Side-chain changes in a minibinder against a bacterial HEPN domain-containing protein

Target sequence: MKKRPDVLEWITKSEQDYQTAVVMARKRKVPVPDVVGFHCQQCIEKYLKALLVMKKLDFPKTHDLLDLLAILTENEPLLDVLKPELRTLNPFSVQFRYPGESATVEESQKALAAMKHVRKYLKDRFSF

Starting binder, 64 residues: LEGFFTFSDEQFAFVMTEEGQEAYIEGVAEFYREYRELIRQGKIAPESDALYDLLFEVIDRYLN

Predicted structure:
């Protein structure tokens, strides 16, 4: 792990998304649920890609968390327990792409909880 | 990290301040207005990773 700068770069950027999601979730007067959800999804996308890079597994250029999970579960089947949280996060990558579709505060809070749980589950695999 | 939204180190440090958070929120609102207009005009495909480039370009104006 110490000699894997490629993995460290992914994790460093994942942690920036984590911190951004957390600070934006604290905004009460002008809530920004789309921003919160976007960074939650980006955090976990980068964590999954960091894990794929660490395992030396190829992956397509995608923002779909379930596609990344499918590759990982061929190598490590128990990761399938994360699927419900990844389903919660997945829509936030596409909500920026379609006008008139906005998350509620409740939906962004569910995304934040899912991100925190998945991050906690995966974090022990990395020494950073 | 091609095809992903990332902050530079300087942008991330700024976004961690209250002033930077307000600038980022304003930048995202502007991105959303520009994006909606481009989709309405048929000038951009919604599936394209170019939307991430547009997001970065707009946000860069607000985060310097």

The site on the HEPN domain-containing protein was mostly helical. The binder's N-terminal loop lay along target Trp10, Lys13 and Lys46, and its first helix met target Gln16, Gln19 and Thr20. Its second helix ran from target Met24 and Val35 to the loop spanning target Phe96 to Pro99, while its third reached target Phe38 and His63. All structures and effects on binding described here were computed, not measured.

Each mutant was made from the current lead, the best design so far, and compared with it, beginning with the starting binder. All changes were in the binder, and target residues are marked as such.

1. Phe7Arg + Tyr35His + Leu51Ile changed three separate parts of the binder. Phe7 had rested on target Thr20 and His39, Tyr35 had hydrogen-bonded to the backbone of target Arg97 and Tyr98, and Leu51 had touched target Arg97. With these changes, the binder was predicted to bind far less avidly. No reliable pose emerged. Putting a charge in place of the packed Phe7 ring may have been costly, but that change was not isolated.

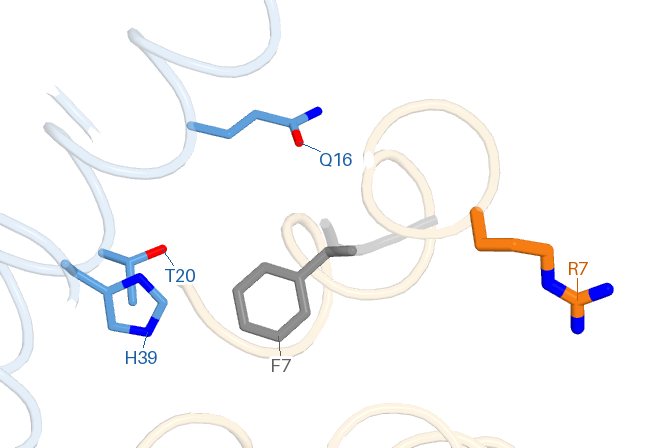
Phe7Arg, overlaid on the lead's pose near target Gln16, Thr20 and His39, with the old side chain gray, the new one orange and target residues blue. Only one of the repeated predictions is pictured each time, with dashes for its possible hydrogen bonds; the text counts only contacts that most of the models share.

2. Leu1Arg + Glu2Gln + Phe4Tyr altered the N-terminal loop. Leu1 had lain against target Glu9, Trp10 and Lys13, Glu2 had grazed target Lys61, and Phe4 had contacted target Trp10, Glu45, Lys49 and His63. In the prediction, this mutant seemed to bind much less strongly than the current lead. It could not be placed with confidence, so there were no new contacts to explain the loss.

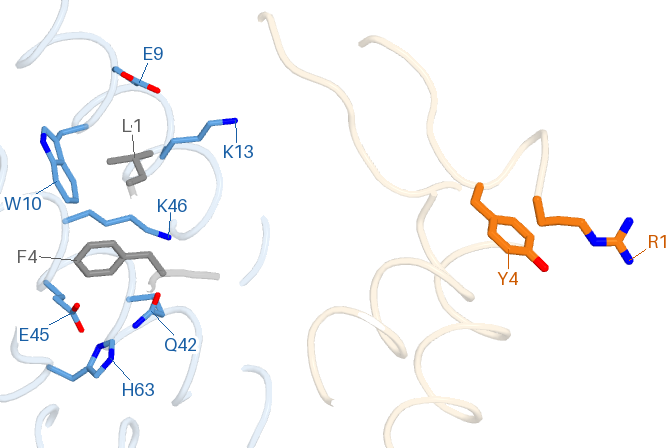
Phe4Tyr and Leu1Arg, laid onto the lead's pose beside target Glu9, Trp10, Lys13, Glu45 and His63.

3. Phe4Tyr alone added a hydroxyl to the ring that had sat among target Trp10, Glu45, Lys49 and His63. Under this change, predicted affinity fell sharply, and the binding pose became uncertain. The hydroxyl may have been crowded or left without a hydrogen-bond partner. Whatever the cause, this change could have accounted for the previous result by itself.

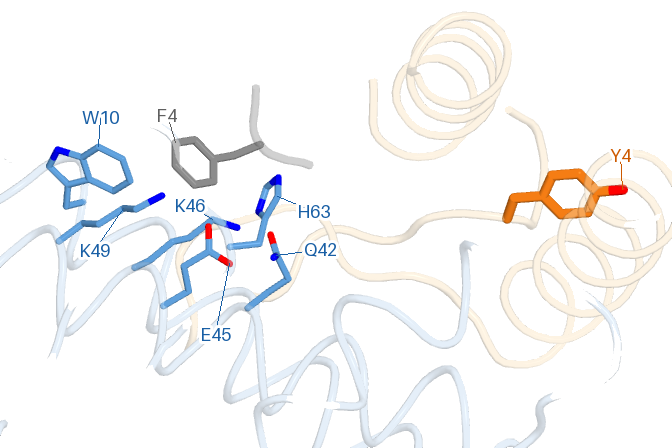
Phe4Tyr, superimposed on the lead's pose among target Trp10, Glu45, Lys49 and His63.

4. Phe4Tyr + Phe12Gly + Ile25Val combined the same tyrosine with two smaller residues. Phe12 had covered target Gln16 and Gln19, and Ile25 had met target Met24 and Val32. When these were introduced into the current lead, computed binding was greatly weakened. No dependable pose was found. Glycine removes packing and tends to destabilize helices, but with Phe4Tyr present neither smaller residue could be judged.

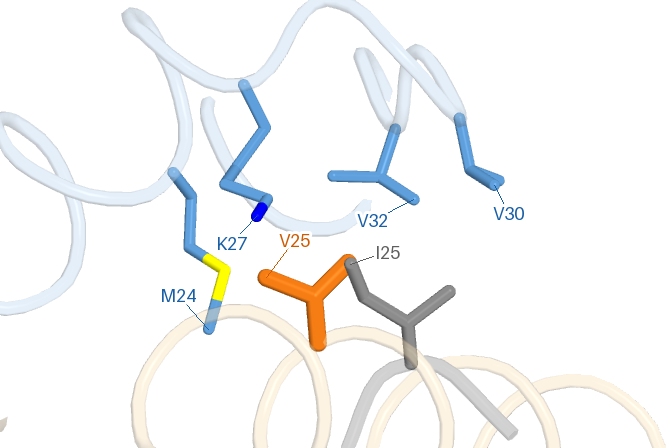
Ile25Val, with target Met24, Lys27, Val30 and Val32.

5. Phe7Tyr modified a loop residue whose ring had contacted target Thr20 and His39 and whose backbone had hydrogen-bonded to target Lys13. What it produced was far weaker predicted binding. The complex was too uncertain for its contacts to be read. Since only a hydroxyl had been added, the ring probably occupied a snug space with little allowance for a polar tip.

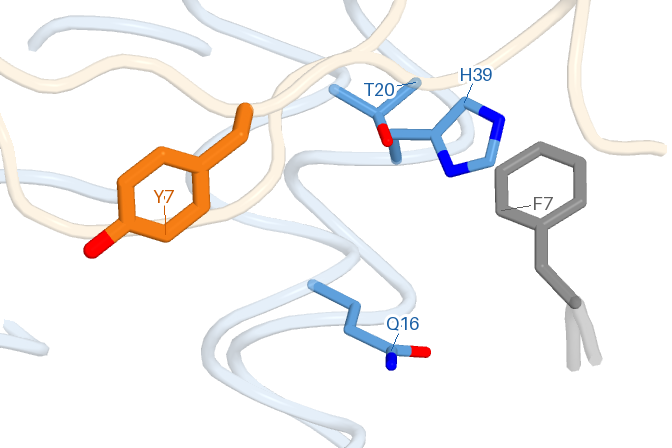
Phe7Tyr, set on the lead's pose next to target Gln16, Thr20 and His39.

6. Phe5Ile + Asp9Gln + Tyr24Phe replaced two aromatics and an acid. Phe5 had leaned on target Phe38 and His39, and Asp9 had only brushed target Lys13 and Gln16. Tyr24 had touched target Met24 and Val35 and hydrogen-bonded to target His39. As modelled, the mutant looked like a much worse binder than the current lead and had no trustworthy pose. Phenylalanine could not make the Tyr24 hydrogen bond, though losing the Phe5 ring was an equally plausible cause.

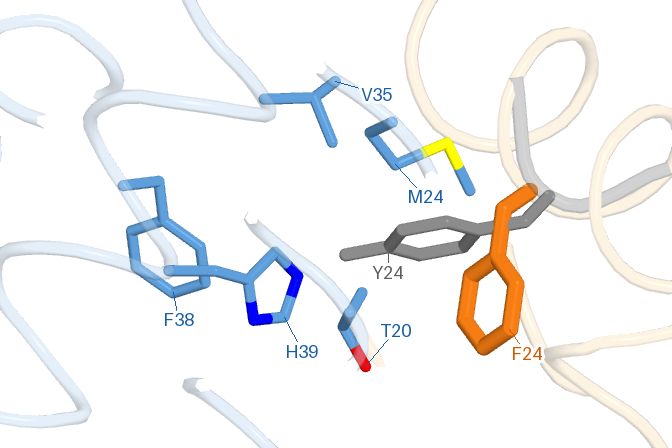
Tyr24Phe, overlaid on the lead's pose with target Met24, Val35, Phe38 and His39.

7. Gly3Glu + Phe4Lys + Pro46Ala changed three loop residues. Gly3 had made marginal contact with target His63, Phe4 had lain by target Trp10 and Lys49, and Pro46 had touched target Tyr98. With these changes, the prediction was that the binder might well bind just as before, and the lead was kept. Lys4 made no lasting contact, but Glu3 settled against target Trp10 and formed a salt bridge with target Lys49, despite the like charge of target Glu45 nearby. Ala46 met target Arg97. Glu3 may have compensated for the missing ring, which was evidently not indispensable.

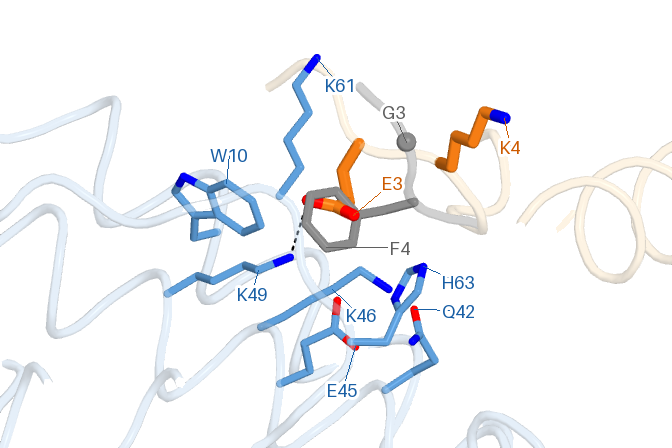
Phe4Lys and Gly3Glu, near target Trp10, Glu45, Lys49 and His63.

8. Gly3Lys + Phe4Leu + Phe12Arg changed the same two N-terminal positions, near target His63 and Trp10, along with the ring that had covered target Gln16 and Gln19. The mutant seemed, by computation, to bind far less strongly than the current lead. Neither Lys3 nor Leu4 held a contact, and Arg12 kept only target Gln16. Leu1 and Phe7 lost their hold on target Lys13, and Phe7 also left target Thr20. Two added positive charges near a lysine-rich surface may have loosened the loop, although no single change could be blamed.

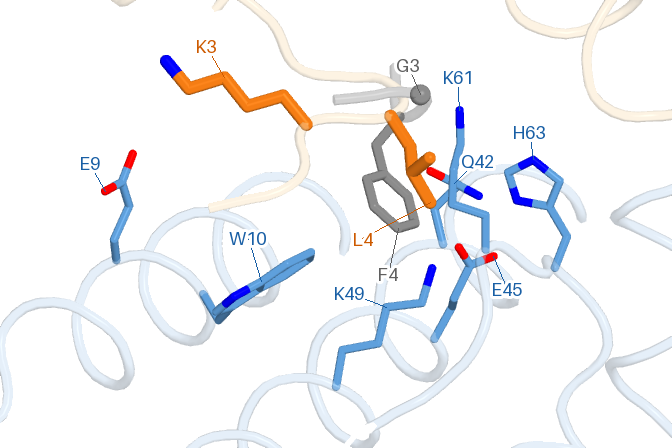
Phe4Leu and Gly3Lys, with target Trp10, Glu45, Lys49, Lys61 and His63.

9. Thr6Asp + Tyr35Lys + Ile39Tyr involved the N-terminal loop and the second helix. Thr6 had touched target Lys13, Tyr35 had engaged target Arg97 and Tyr98, and Ile39 had made no steady contact. Under these changes, predicted affinity went down. Asp6 gained a salt bridge with target Lys46, while Tyr39 stayed clear of the target. Lys35 kept a hydrogen bond to the backbone of target Arg97 but lost the other tyrosine contacts. A positive charge beside that arginine may have been unfavorable; in any case, a new salt bridge did not ensure a net gain.

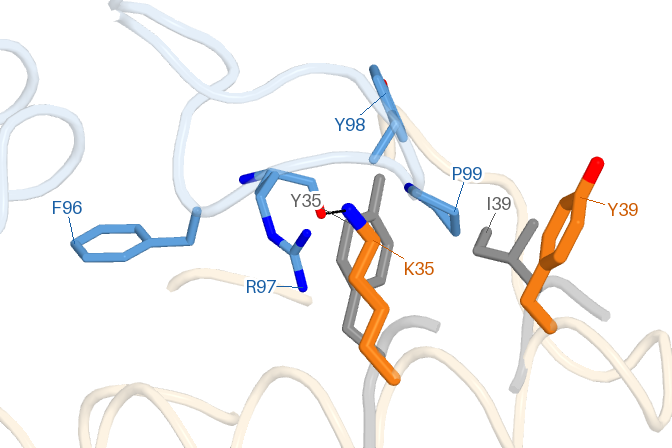
Tyr35Lys and Ile39Tyr, beside target Phe96, Arg97, Tyr98 and Pro99.

10. Phe4Trp enlarged the ring that had contacted target Trp10, Glu45, Lys49 and His63. When it was introduced into the current lead, predicted binding was left essentially unchanged, and the change was not carried forward. Trp4 retained three of those partners and traded target Glu45 for target Lys61. Size alone therefore seemed an unlikely explanation for the Phe4Tyr result, which pointed more toward the hydroxyl.

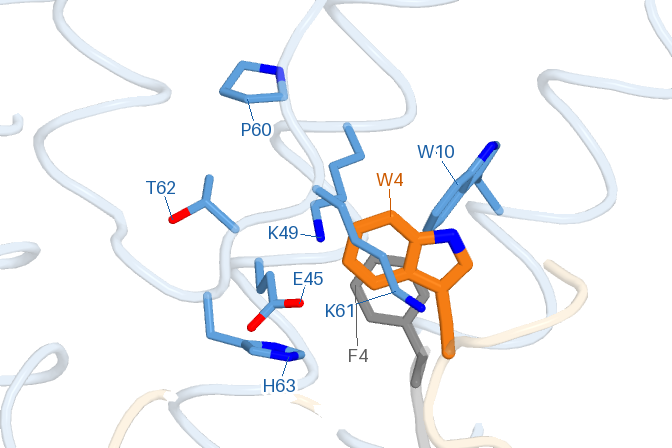
Phe4Trp, among target Trp10, Glu45, Lys49, Lys61 and His63.

11. Phe5Leu removed a ring that had rested on target Phe38 and His39, at a residue whose backbone had hydrogen-bonded to target Lys46. What this produced was much weaker computed binding, with no reliable placement of the binder. Leucine is also hydrophobic, so the position probably depended on the reach and flat face of phenylalanine against the two target rings.

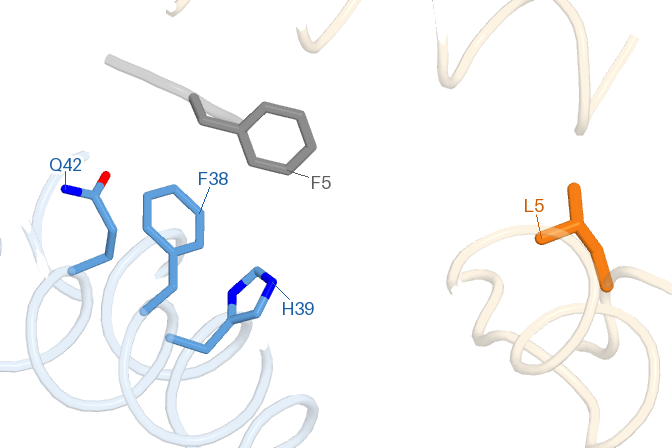
Phe5Leu, laid onto the lead's pose by target Phe38, His39 and Gln42.

12. Phe7Thr + Phe12Asn + Met16Ile altered a row of side chains along one target helix. Phe7 had touched target Thr20 and His39, Phe12 target Gln16 and Gln19, and Met16 target Gln19, Thr20 and Val23. In the prediction, the mutant looked like a far worse binder than the current lead. Its pose was unresolved. All three replacements were shorter and two were polar, so a continuous hydrophobic strip was probably lost.

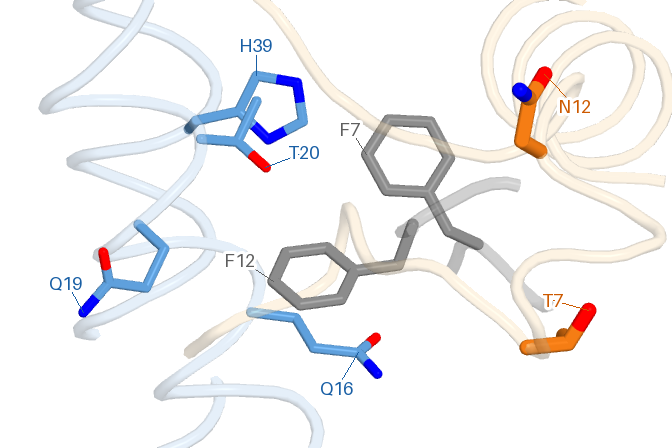
Phe7Thr and Phe12Asn, superimposed on the lead's pose with target Gln16, Gln19, Thr20 and His39.

13. Phe4Thr + Val28Phe + Tyr32Gln removed two rings and added one. Phe4 had sat by target Trp10, Glu45, Lys49 and His63, Val28 had met target Val35 and Phe96, and Tyr32 had also touched target Phe96. With these changes, the prediction was that the binder might well bind more avidly, and the mutant became the current lead. Phe28 kept the valine's partners and reached target Asp34 and Phe38, Gln32 hydrogen-bonded to target Asp34, and Thr4 touched target Trp10 and Lys46. The backbones of Gly3 and Phe5 gained hydrogen bonds to target His63 and Gln42, respectively, and Arg36 gained one to the backbone of target Phe96. Fuller packing at position 28 and a better-seated loop were both plausible reasons, but the changes were not separated.

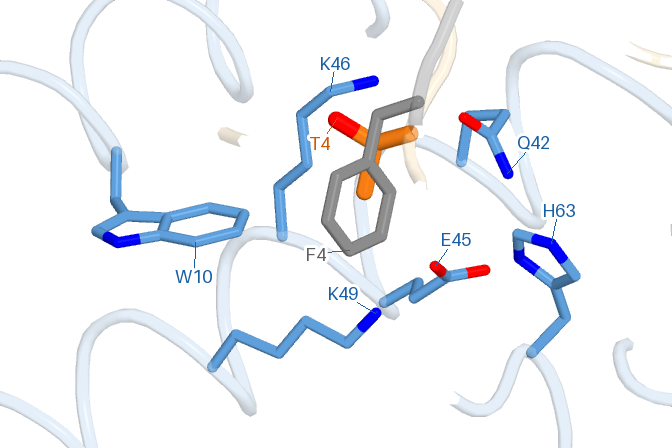
Phe4Thr, with target Trp10, Gln42, Lys46 and His63.

14. Tyr35Ala cut back a side chain that, in the new lead, had lain against target Arg97 without its earlier hydrogen bonds. As modelled, this mutant seemed to bind more strongly than the current lead and replaced it. Ala35 only skimmed target Pro99, but the contacts around it shifted. Phe31 and Leu51 gained target Val94, Tyr52 hydrogen-bonded to target Ser93, and Phe28, Phe31 and Gln32 all lost target Phe96. Removing bulk probably let this target loop settle differently against the binder. The histidine and lysine tried here earlier were larger than alanine and had come with other changes.

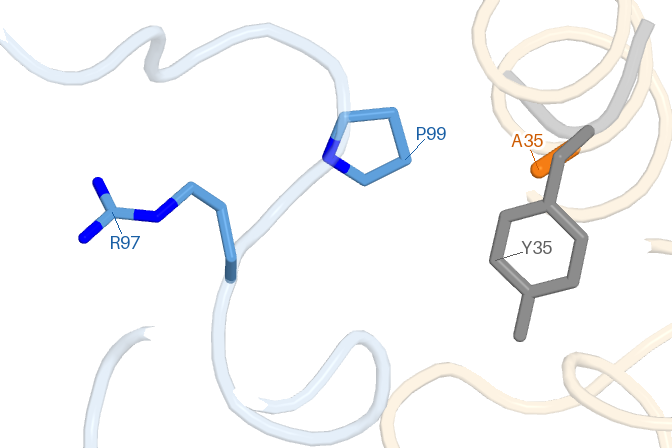
Tyr35Ala, next to target Arg97 and Pro99.

15. Thr6Lys + Phe12Thr + Ile25Phe changed residues that had contacted target Lys13, target Gln16 and Gln19, and target Met24 and Val32, respectively. Under these changes, expected affinity dropped steeply, and no credible pose remained. Charge repulsion at position 6, lost packing at 12 and crowding at 25 were all possible, with no contacts to decide among them.

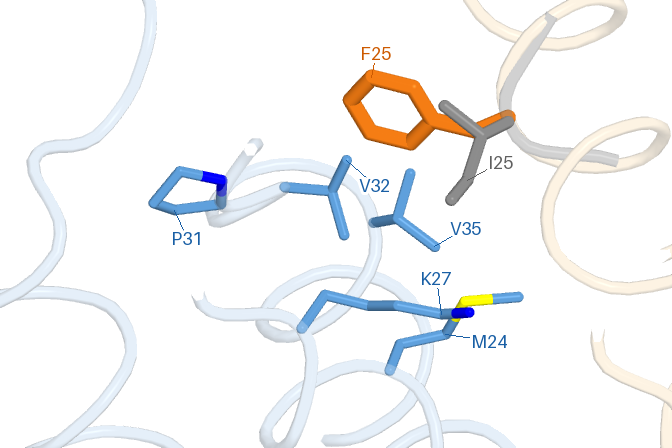
Ile25Phe, set on the lead's pose near target Met24, Lys27, Val32 and Val35.

16. Leu1Met lengthened the first side chain, which had rested on target Glu9, Trp10 and Lys13. When it was introduced, computed binding was left about where it had been, and the current lead stayed. Met1 kept those contacts and added target Lys46, while the Phe5 backbone lost its hydrogen bond to target Gln42. Either hydrophobic side chain appeared to serve at this chain end.

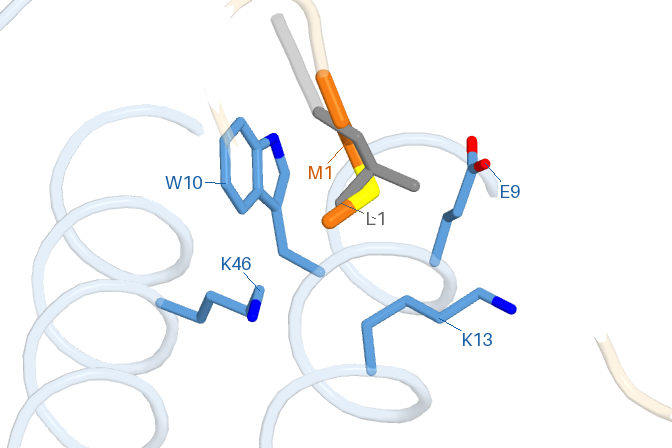
Leu1Met, with target Glu9, Trp10, Lys13 and Lys46.

17. Gln32Lys placed a positive charge where glutamine had hydrogen-bonded to target Asp34. What it produced was essentially unaltered predicted binding, so glutamine was retained. Lys32 formed a salt bridge with target Asp34 and a hydrogen bond to target Ser102, but Tyr52 lost its bond to target Ser93. That loss, or the cost of stripping water from the charges, may have offset the new pairing.

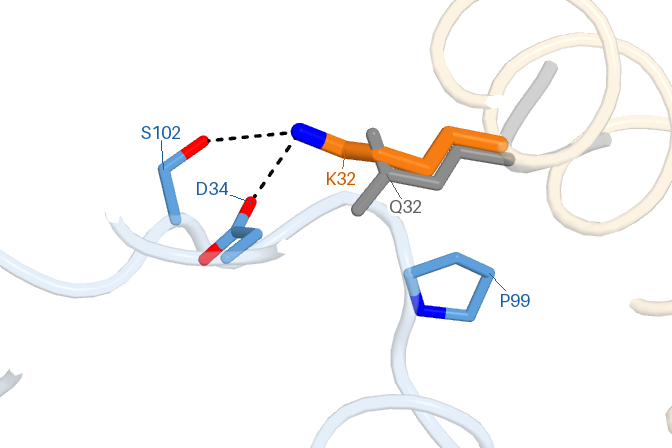
Gln32Lys, near target Asp34, Pro99 and Ser102.

18. Phe31Asp + Arg36Lys + Leu51Tyr changed three residues facing one target loop. Phe31 and Leu51 had both pressed against target Val94, and Arg36 against target Pro99. By prediction, the mutant looked like a much worse binder than the current lead. Asp31 made no stable contact, Tyr51 met target Arg97, and Lys36 lay along target Arg97 to Pro99 and hydrogen-bonded to the backbone of target Glu101. Some packing was gained elsewhere, but hydrogen bonds to target Asp34, His63 and Ser93 disappeared. Breaking up the hydrophobic cluster around target Val94 probably outweighed the gains.

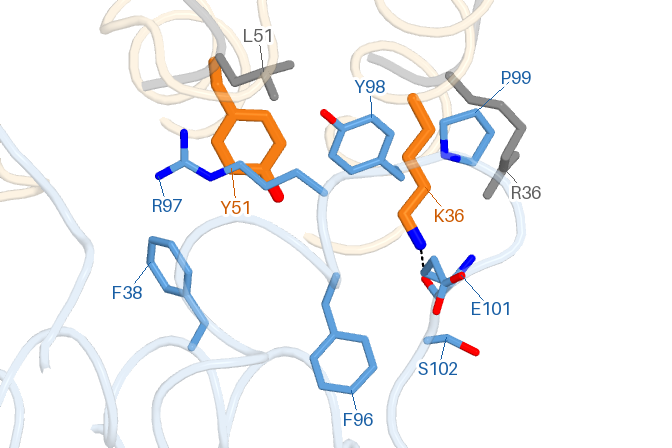
Arg36Lys and Leu51Tyr, with target Phe38, Arg97, Tyr98, Pro99 and Glu101.

The best design overall was mutant 14, which carried Phe4Thr + Val28Phe + Tyr32Gln + Tyr35Ala. It was predicted to bind far better than the starting binder, and its interface was modelled with confidence.

Final sequence: LEGTFTFSDEQFAFVMTEEGQEAYIEGFAEFQREARELIRQGKIAPESDALYDLLFEVIDRYLN

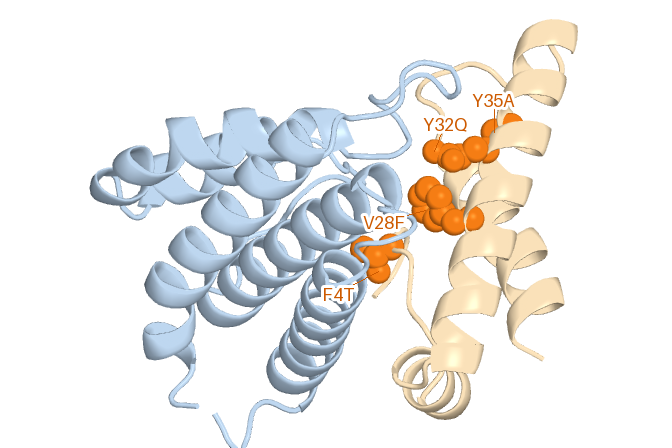
The whole final complex, with the target pale blue, the binder pale orange and the side chains that differ from the start as orange spheres.

Against this target, the predictions favored an aromatic core around target Phe38 and His39. The evidence was clearest for phenylalanine at binder positions 5 and 7, where even the conservative single changes Phe5Leu and Phe7Tyr brought large predicted losses. Tyr24, Phe28 and Tyr52 completed that core, while Phe12, Met16 and Ile25 extended the hydrophobic contact from target Gln16 to Met24. The case for these rested on contacts or combined changes only.

Toward the target loop from Ser93 to Pro99, the predictions favored a small residue at binder position 35, hydrophobic side chains at 31 and 51 against target Val94, and a hydrogen-bond donor at 32, either glutamine or lysine, for target Asp34. The N-terminal end allowed more variety: position 1 took leucine or methionine, and position 4 took phenylalanine, tryptophan or, alongside other changes, threonine or lysine. The predictions argued against tyrosine at 4 or 7, against losing the ring at 5, and, less directly, against replacing Phe12 or putting an acid in place of Phe31.